Mutating a nanobody against a Nostoc VapC family toxin

The site on this type II toxin-antitoxin system VapC family toxin, from an unclassified Nostoc, posed a problem of mixed chemistry. Its helices and loops presented greasy side chains among amides and charges, so a binder had to cover hydrocarbon without stranding polar groups.

Target sequence, possibly a single domain: MKQRVIIDTGPLVAFINRREHLHAWVINTLATIEQPLLTCEAVIVETCFLLRNIYGGQETVMSLVDEGKILISMCLSEEVAVIKELLRQYQSVPM

Starting nanobody (VHH): QVQLQESGGGLVQAGGSLRLSCAASGTNIGYLNMGWYRQAPGKERELVASIFLNGRTNYADSVKGRFTISRDNAKNTVYLQMNSLKPEDTAVYYCAVGGPVPIRDPGDPDYWGQGTQVTVSS

A model of the two together, with the target as the first chain:
Amino acid sequence: MKQRVIIDTGPLVAFINRREHLHAWVINTLATIEQPLLTCEAVIVETCFLLRNIYGGQETVMSLVDEGKILISMCLSEEVAVIKELLRQYQSVPM
Amino acid sequence: QVQLQESGGGLVQAGGSLRLSCAASGTNIGYLNMGWYRQAPGKERELVASIFLNGRTNYADSVKGRFTISRDNAKNTVYLQMNSLKPEDTAVYYCAVGGPVPIRDPGDPDYWGQGTQVTVSS
């Protein structure tokens, strides 16, 4: 049974970066997920930052959005819980 | 678990054509870069063709103009159309999943099929 899925930064980075220990899990999980994967702009921006040193990583993220495999479908007012979680993830990272 | 099953290999005369198929399960190939590799006896495995999730393709120089990689995401299947076959194309052909990032090195794919034999007789 396929499920509609909102993808967060961690799983998206793990999908793109084959060195992530969850990479294989994400690849396999794609079989059970209804397309498209849903996300917000903040996740895409964070993911691209984390992938800045991964060959083809940022291009691949953009290709996923361009091809409609990832849909940026959430606005800030609908994504407050997701955005709060992303902000908590960054509280210990030097800015 | 990702599984890849090749089919369509066989014996063919030089100048002939074959179409290889690779049926995938345990993933969704629409998110992935897919490739065909081949290995002749005593030789290293080499990339033959790859296709990126946006449809962009790459081919080894030795097969450009003769081979075409394609995909049917609804069937979770990748194809290799091989035309104008030559005896030097004789090899075991492998389907492989290279992840979402384009394949850069022949050893990059994490998942491999069992292979299908292609033999081109003169």
């Amino acid at each position: 049974m396929k499920q509609r899925v909102i993808i967060d930064t961690g799983p998206l980075v793990a999908f793109i970066n084959r060195r992530e220990h969850l990479h294989a899990w994400v690849i396999n999980t794609l079989a059970t997920i209804e397309q498209p994967l849903l996300t917000c702009e903040a996740v895409i921006v964070e993911t691209c930052f984390l992938l800045r040193n991964i060959y083809g990583g940022q291009e691949t993220v953009m290709s996923l959005v361009d091809e409609g495999k990832i849909l940026i479908s959430m606005c800030l007012s609908e994504e407050v819980a997701v955005i709060k979680e992303l902000l908590r993830q960054y509280q210990s990272v030097p800015m | 678990q990702v599984q890849l099953q090749e089919s369509g290999g066989g014996l063919v005369q030089a100048g002939g054509s074959l179409r290889l198929s690779c049926a995938a399960s345990g993933t969704n190939i629409g998110y992935l870069n897919m490739g065909w590799y081949r290995q002749a006896p005593g030789k290293e495995r080499e990339l033959v063709a790859s296709i990126f999730l946006n449809g962009r393709t790459n081919y080894a120089d030795s097969v450009k103009g003769r081979f075409t990689i394609s995909r049917d995401n609804a069937k979770n299947t990748v194809y290799l159309q091989m035309n104008s076959l030559k005896p030097e194309d004789t090899a075991v052909y492998y389907c492989a999943v290279g992840g979402p990032v384009p394949i850069r090195d022949p050893g990059d794919p994490d998942y491999w099929g069992q292979g299908t034999q292609v033999t081109v007789s003169s």

Numbering runs sequentially along each chain, not by an antibody scheme. All structures and outcomes here were computed, and none rests on a binding measurement. Each round mutated the baseline, meaning the best design up to that point.

1. Y31L replaced a CDR1 tyrosine that lay against target Phe15, Leu30, Gln35, Leu37 and Lys69 and hydrogen-bonded to the Lys69 backbone. Predicted affinity fell. Leucine reached only Gln35 and Lys69, suggesting that the hydrophobic patch needed a longer, broader side chain.

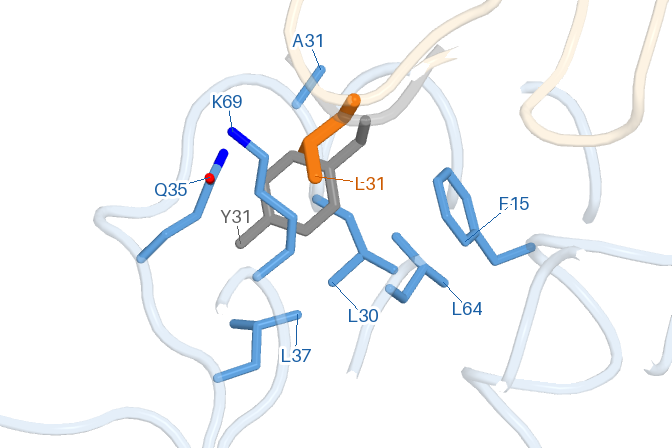
Y31L near target Phe15, Leu30, Gln35, Leu37 and Lys69, with the old side chain gray, the new one orange and target residues blue. Only one of the repeated predictions is pictured each time, with dashes for its possible hydrogen bonds; the text follows the consensus of the predictions, so the two can differ.

2. N54D altered a CDR2 asparagine resting on target Glu67. The variant scored level with the baseline and was not kept. Aspartate held the same contact, apparently at little cost despite the like charges.

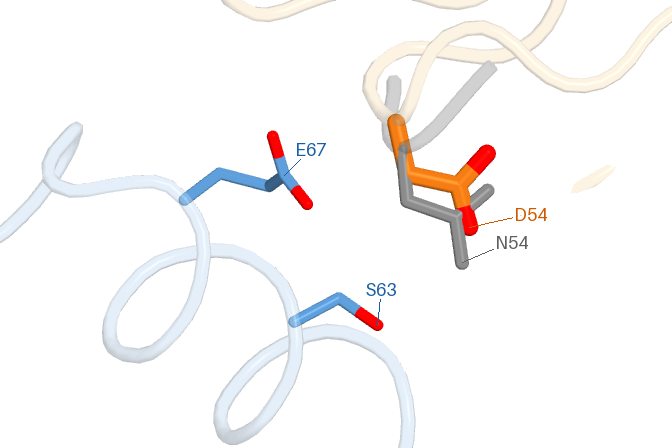
N54D beside target Ser63 and Glu67.

3. L32I/N54Y changed the CDR1 leucine touching target Phe15 and Ile27, plus the asparagine by target Glu67. The calculation strongly disfavored the pair and found no reliable complex. Either the branching of isoleucine or the bulk of tyrosine could have been responsible.

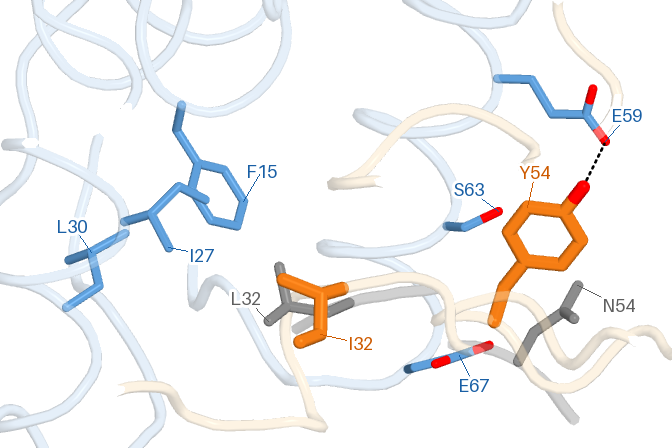
L32I/N54Y with target Phe15, Ile27, Leu30, Ser63 and Glu67.

4. G26S added a side chain in CDR1 where the backbone hydrogen-bonded to target Asn28. It scored far below the baseline, with no dependable binding position. The contacts did not explain so large an effect.

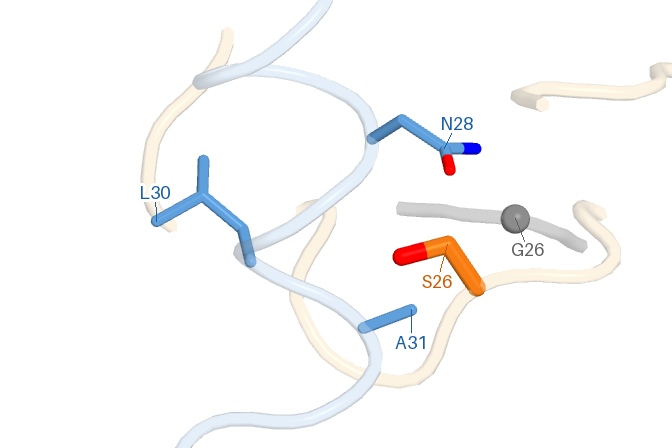
G26S laid onto the earlier design's pose, near target Asn28, Leu30 and Ala31.

5. L53F exchanged a CDR2 leucine lying on target Ser63, Leu64 and Glu67. Predicted affinity rose, and this became the baseline. Phenylalanine kept those partners, probably covering the helix more fully, while binder Gly107 gained a backbone hydrogen bond to target Arg18.

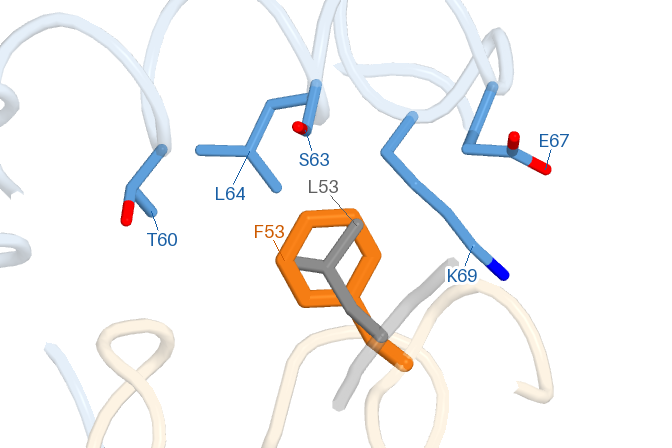
L53F against target Ser63, Leu64 and Glu67.

6. T27F replaced a CDR1 threonine that touched target Ile27 and hydrogen-bonded to its backbone. The mutation was expected to hurt badly, and no convincing pose emerged. A large ring with no hydroxyl plausibly suited this close, polar contact poorly.

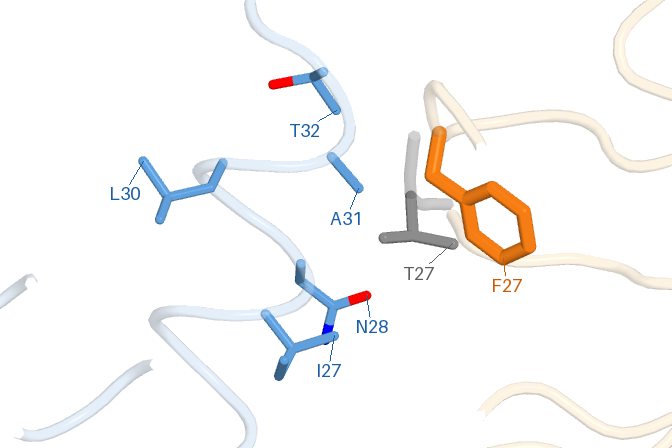
T27F near target Ile27, Asn28, Leu30 and Ala31.

7. F53I swapped out the ring spanning target Ser63, Leu64 and Glu67. The variant was predicted to bind more weakly. Isoleucine touched only Leu64, and contacts with target Leu30, Thr60 and Arg18 were lost elsewhere. Shape therefore seemed to matter beyond hydrophobicity alone.

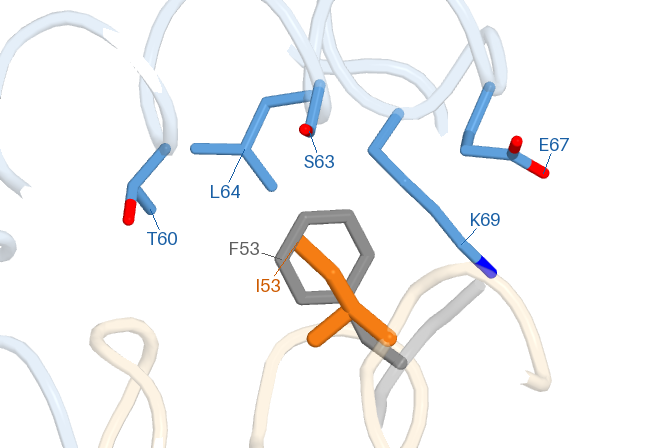
F53I with target Ser63, Leu64 and Glu67.

8. Y31K/F53Y changed the ring on the target's Phe15 and Leu37 patch, by now bonded to the Leu37 and Lys69 backbones, and the ring on target Leu64. The pair was heavily disfavored by the calculation, without a trustworthy pose. Placing lysine's charge on hydrophobic surface was a likely problem, though the added hydroxyl at 53 could not be cleared.

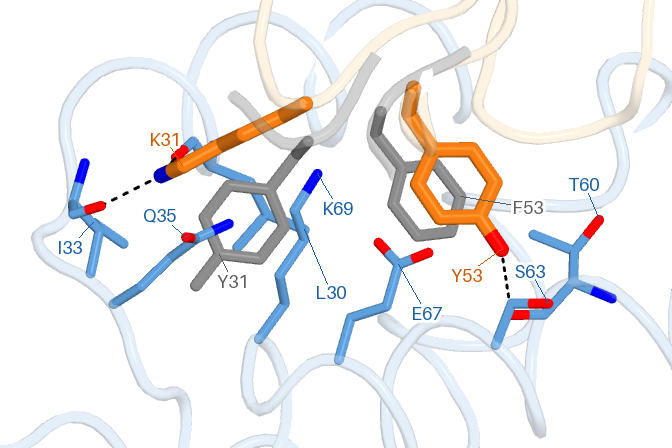
Y31K/F53Y near target Leu30, Gln35, Ser63, Glu67 and Lys69.

9. Y31F/D108P removed that tyrosine's hydroxyl and replaced a CDR3 aspartate whose backbone bonded to target Arg18. Predicted affinity hardly moved, and the baseline stayed. Phenylalanine retained target Leu30, Gln35, Leu37 and Lys69 but lost Phe15 and the hydrogen bonds, while proline only grazed Arg18. The ring may have mattered more than its hydroxyl, although a new contact between binder Val101 and target Gly56 could have offset losses.

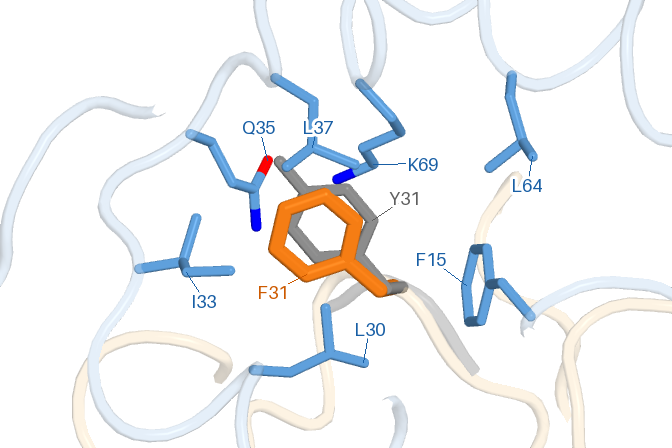
Y31F among target Phe15, Leu30, Gln35, Leu37 and Lys69.

10. T27I/N28H/Y31F altered the CDR1 threonine on target Ile27, the asparagine contacting target Leu30 and Gln35, and the tyrosine on the Phe15 patch. The variant scored well below the baseline. Binder Ile27 and His28 both shifted to target Ala31, and Phe31 traded Leu30 and Gln35 for Leu64. Losing several hydrogen bonds together probably let the loop slip.

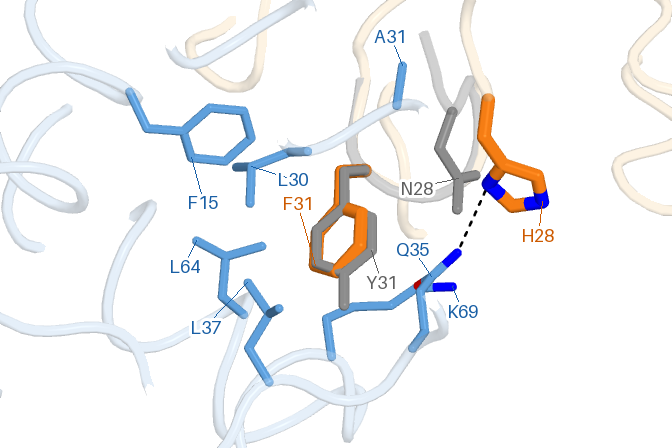
Y31F and N28H with target Phe15, Leu30, Ala31, Gln35 and Leu64.

11. Y111F changed a CDR3 tyrosine that just brushed target Ala24 and Ile27. The calculation showed no real preference, so it was not kept. Phenylalanine settled against both, and binder Val2 and Asp110 picked up contacts, but this extra packing seemed to add little.

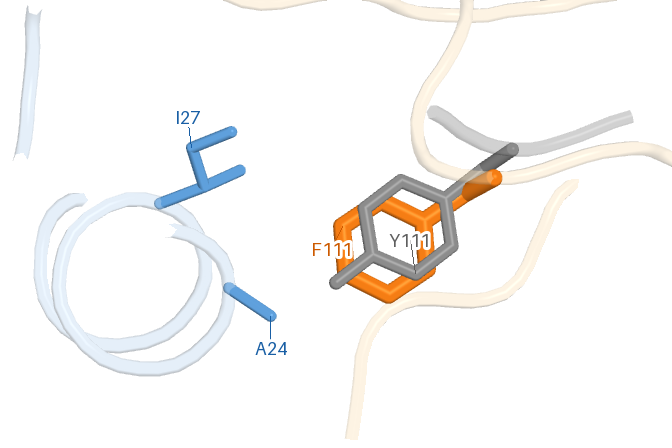
Y111F beside target Ala24 and Ile27.

12. F53N/P100W replaced the ring on target Leu64 and the CDR3 proline seated against target Phe15, Ile16 and Thr60. Predicted affinity dropped sharply, and no credible complex formed. Asparagine presumably covered less of the helix, and tryptophan may have overfilled the proline's space, but the effects were inseparable.

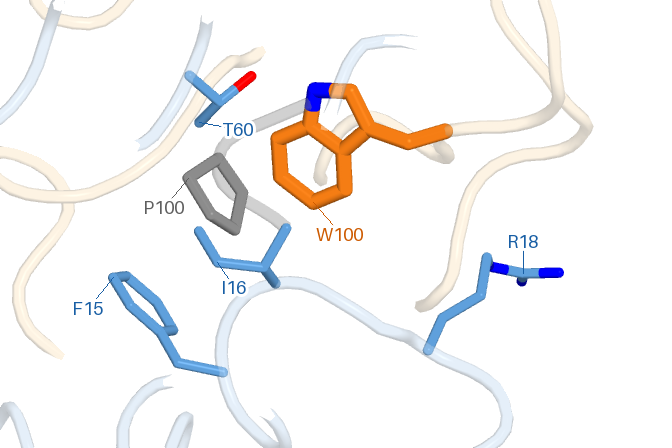
P100W laid onto the earlier design's pose, near target Phe15, Ile16, Arg18 and Thr60.

13. G30S/V101L changed a CDR1 glycine whose backbone bonded to target Lys69 and a CDR3 valine touching target Thr60. The pair was favored by the calculation and became the baseline. Serine kept the backbone bond and added a hydrogen bond to target Gln35, while leucine extended to target Ile16 and Gly56. Either gain could have helped. Bonding to target Asn28 also passed from binder Gly26 to Gln1 and Val2.

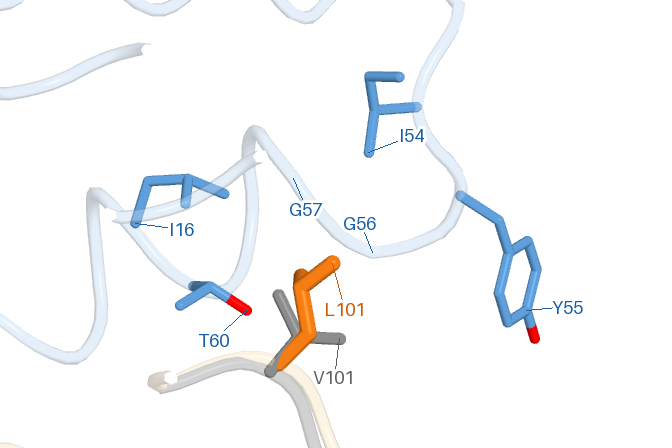
V101L with target Ile16, Gly56 and Thr60.

14. N28I/L32P/L101V replaced the asparagine on target Leu30, the leucine on target Phe15, Ile27 and Leu30, and the leucine reaching target Ile16. The variant was predicted to bind far more weakly, and its placement was uncertain. Proline may have distorted CDR1, though the other mutations also removed an amide and shortened a side chain.

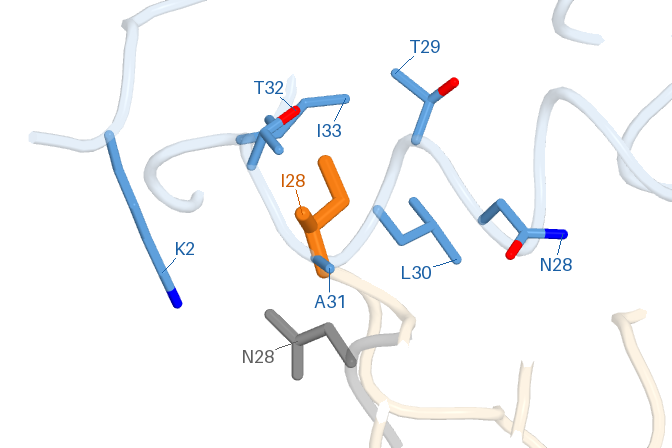
N28I laid onto the earlier design's pose, near target Asn28, Leu30 and Ala31.

15. L32G removed the side chain lying on target Phe15, Ile27 and Leu30. Predicted affinity fell steeply. Glycine made no persistent contact, and binder Thr27 and Asn28 lost their hold on target Ile27 and Leu30. The leucine thus appeared both to bury hydrophobic surface and to steady its loop.

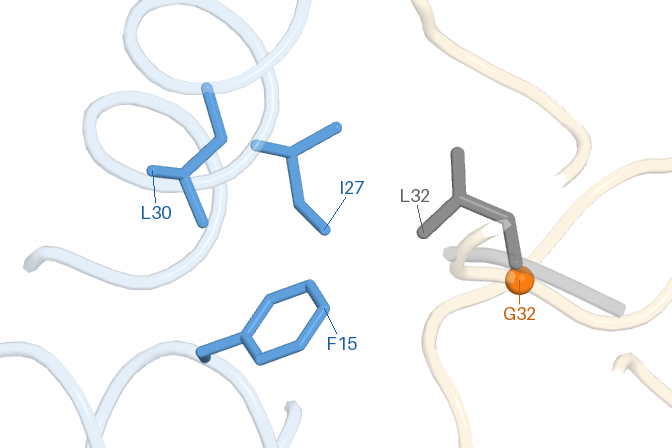
L32G opposite target Phe15, Ile27 and Leu30.

16. G26Q/N28D/P100F changed a glycine now only skimming the target, the asparagine on target Leu30, and the proline against target Phe15, Ile16, Thr60 and Leu64. It scored below the baseline. Glutamine stayed peripheral, aspartate kept Leu30 and bonded to target Gln35, and phenylalanine lost Leu64. Binder Ser30 and Tyr31 gave up their bonds to target Lys69, and Tyr31 its bond to Leu37, perhaps explaining the decline.

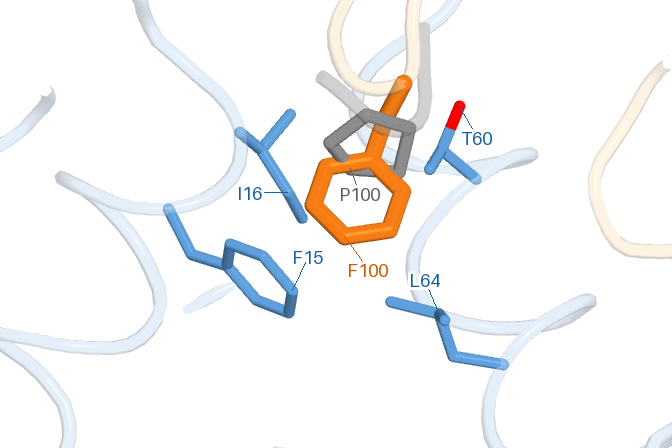
P100F with target Phe15, Ile16, Thr60 and Leu64.

17. P100R/Y111M replaced that proline and the tyrosine at the edge of target Ala24, Ile27 and Asn28. The pair was expected to hurt greatly and yielded no reliable pose. Arginine's charge and length in a largely hydrophobic spot were the likelier cause, though neither mutation was tested alone.

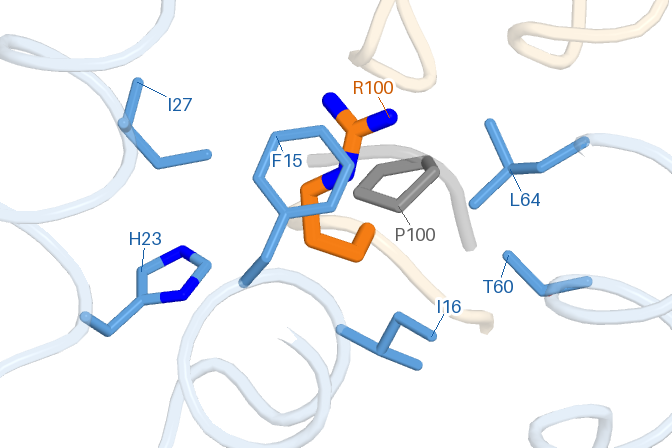
P100R near target Phe15, Ile16, Thr60 and Leu64.

18. G26D/R104M/P109V changed the glycine near target Asn28 and two CDR3 residues in slight contact with target Tyr55 and Arg18, respectively. The variant scored above the baseline and replaced it. Asp26 made a backbone hydrogen bond to Asn28, Val109 made one to Arg18, and Met104 had no lasting contact. Those bonds may account for the gain, but no single mutation could be credited. Position 26 evidently could accept a side chain, leaving round 4 unexplained.

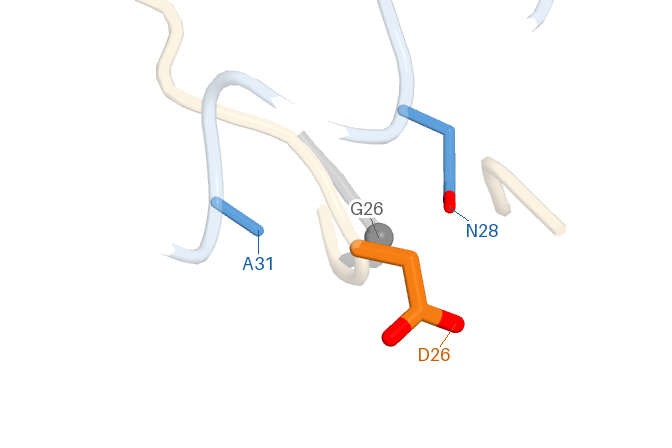
G26D beside target Asn28 and Ala31.

The best design carried G26D/G30S/L53F/V101L/R104M/P109V and was predicted to bind much more tightly than the start, with a confidently modelled interface.

Final sequence: QVQLQESGGGLVQAGGSLRLSCAASDTNISYLNMGWYRQAPGKERELVASIFFNGRTNYADSVKGRFTISRDNAKNTVYLQMNSLKPEDTAVYYCAVGGPLPIMDPGDVDYWGQGTQVTVSS

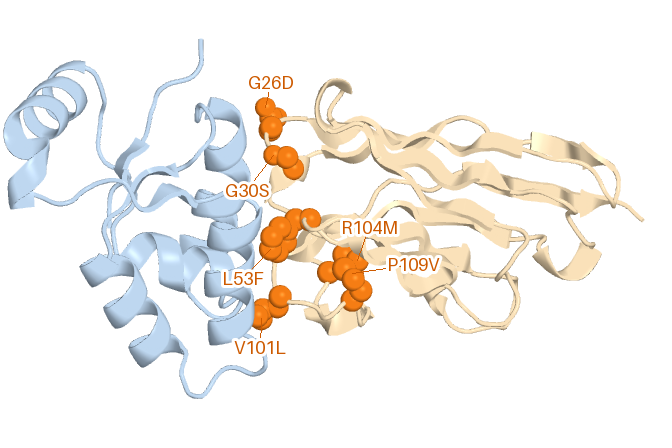
The final complex, with the target pale blue, the binder pale orange and side chains differing from the start as orange spheres.

For this target, the predictions favored hydrophobic coverage edged with hydrogen bonds. The binder wanted an aromatic ring at 31 over target Phe15, Leu30 and Leu37, leucine at 32 against target Phe15 and Ile27, and phenylalanine at 53 along target Ser63, Leu64 and Glu67. With evidence only from combined mutations, they also favored compact Pro100 and the longer Leu101 beside target Ile16.

Around that core, the favored design used binder Thr27 to bond to the target's Ile27 backbone, Ser30 to reach target Gln35, and the Asp26 backbone to hold target Asn28. Target Arg18 was met by the backbones of binder Gly107 and Val109 and a salt bridge from Asp110. Conservative swaps at binder 54 and 111 made little predicted difference. The calculations argued against aliphatic residues at 31 or 53, glycine at 32, a ring at 27 and serine at 26, and more tentatively against charge at 31 or bulk at 100.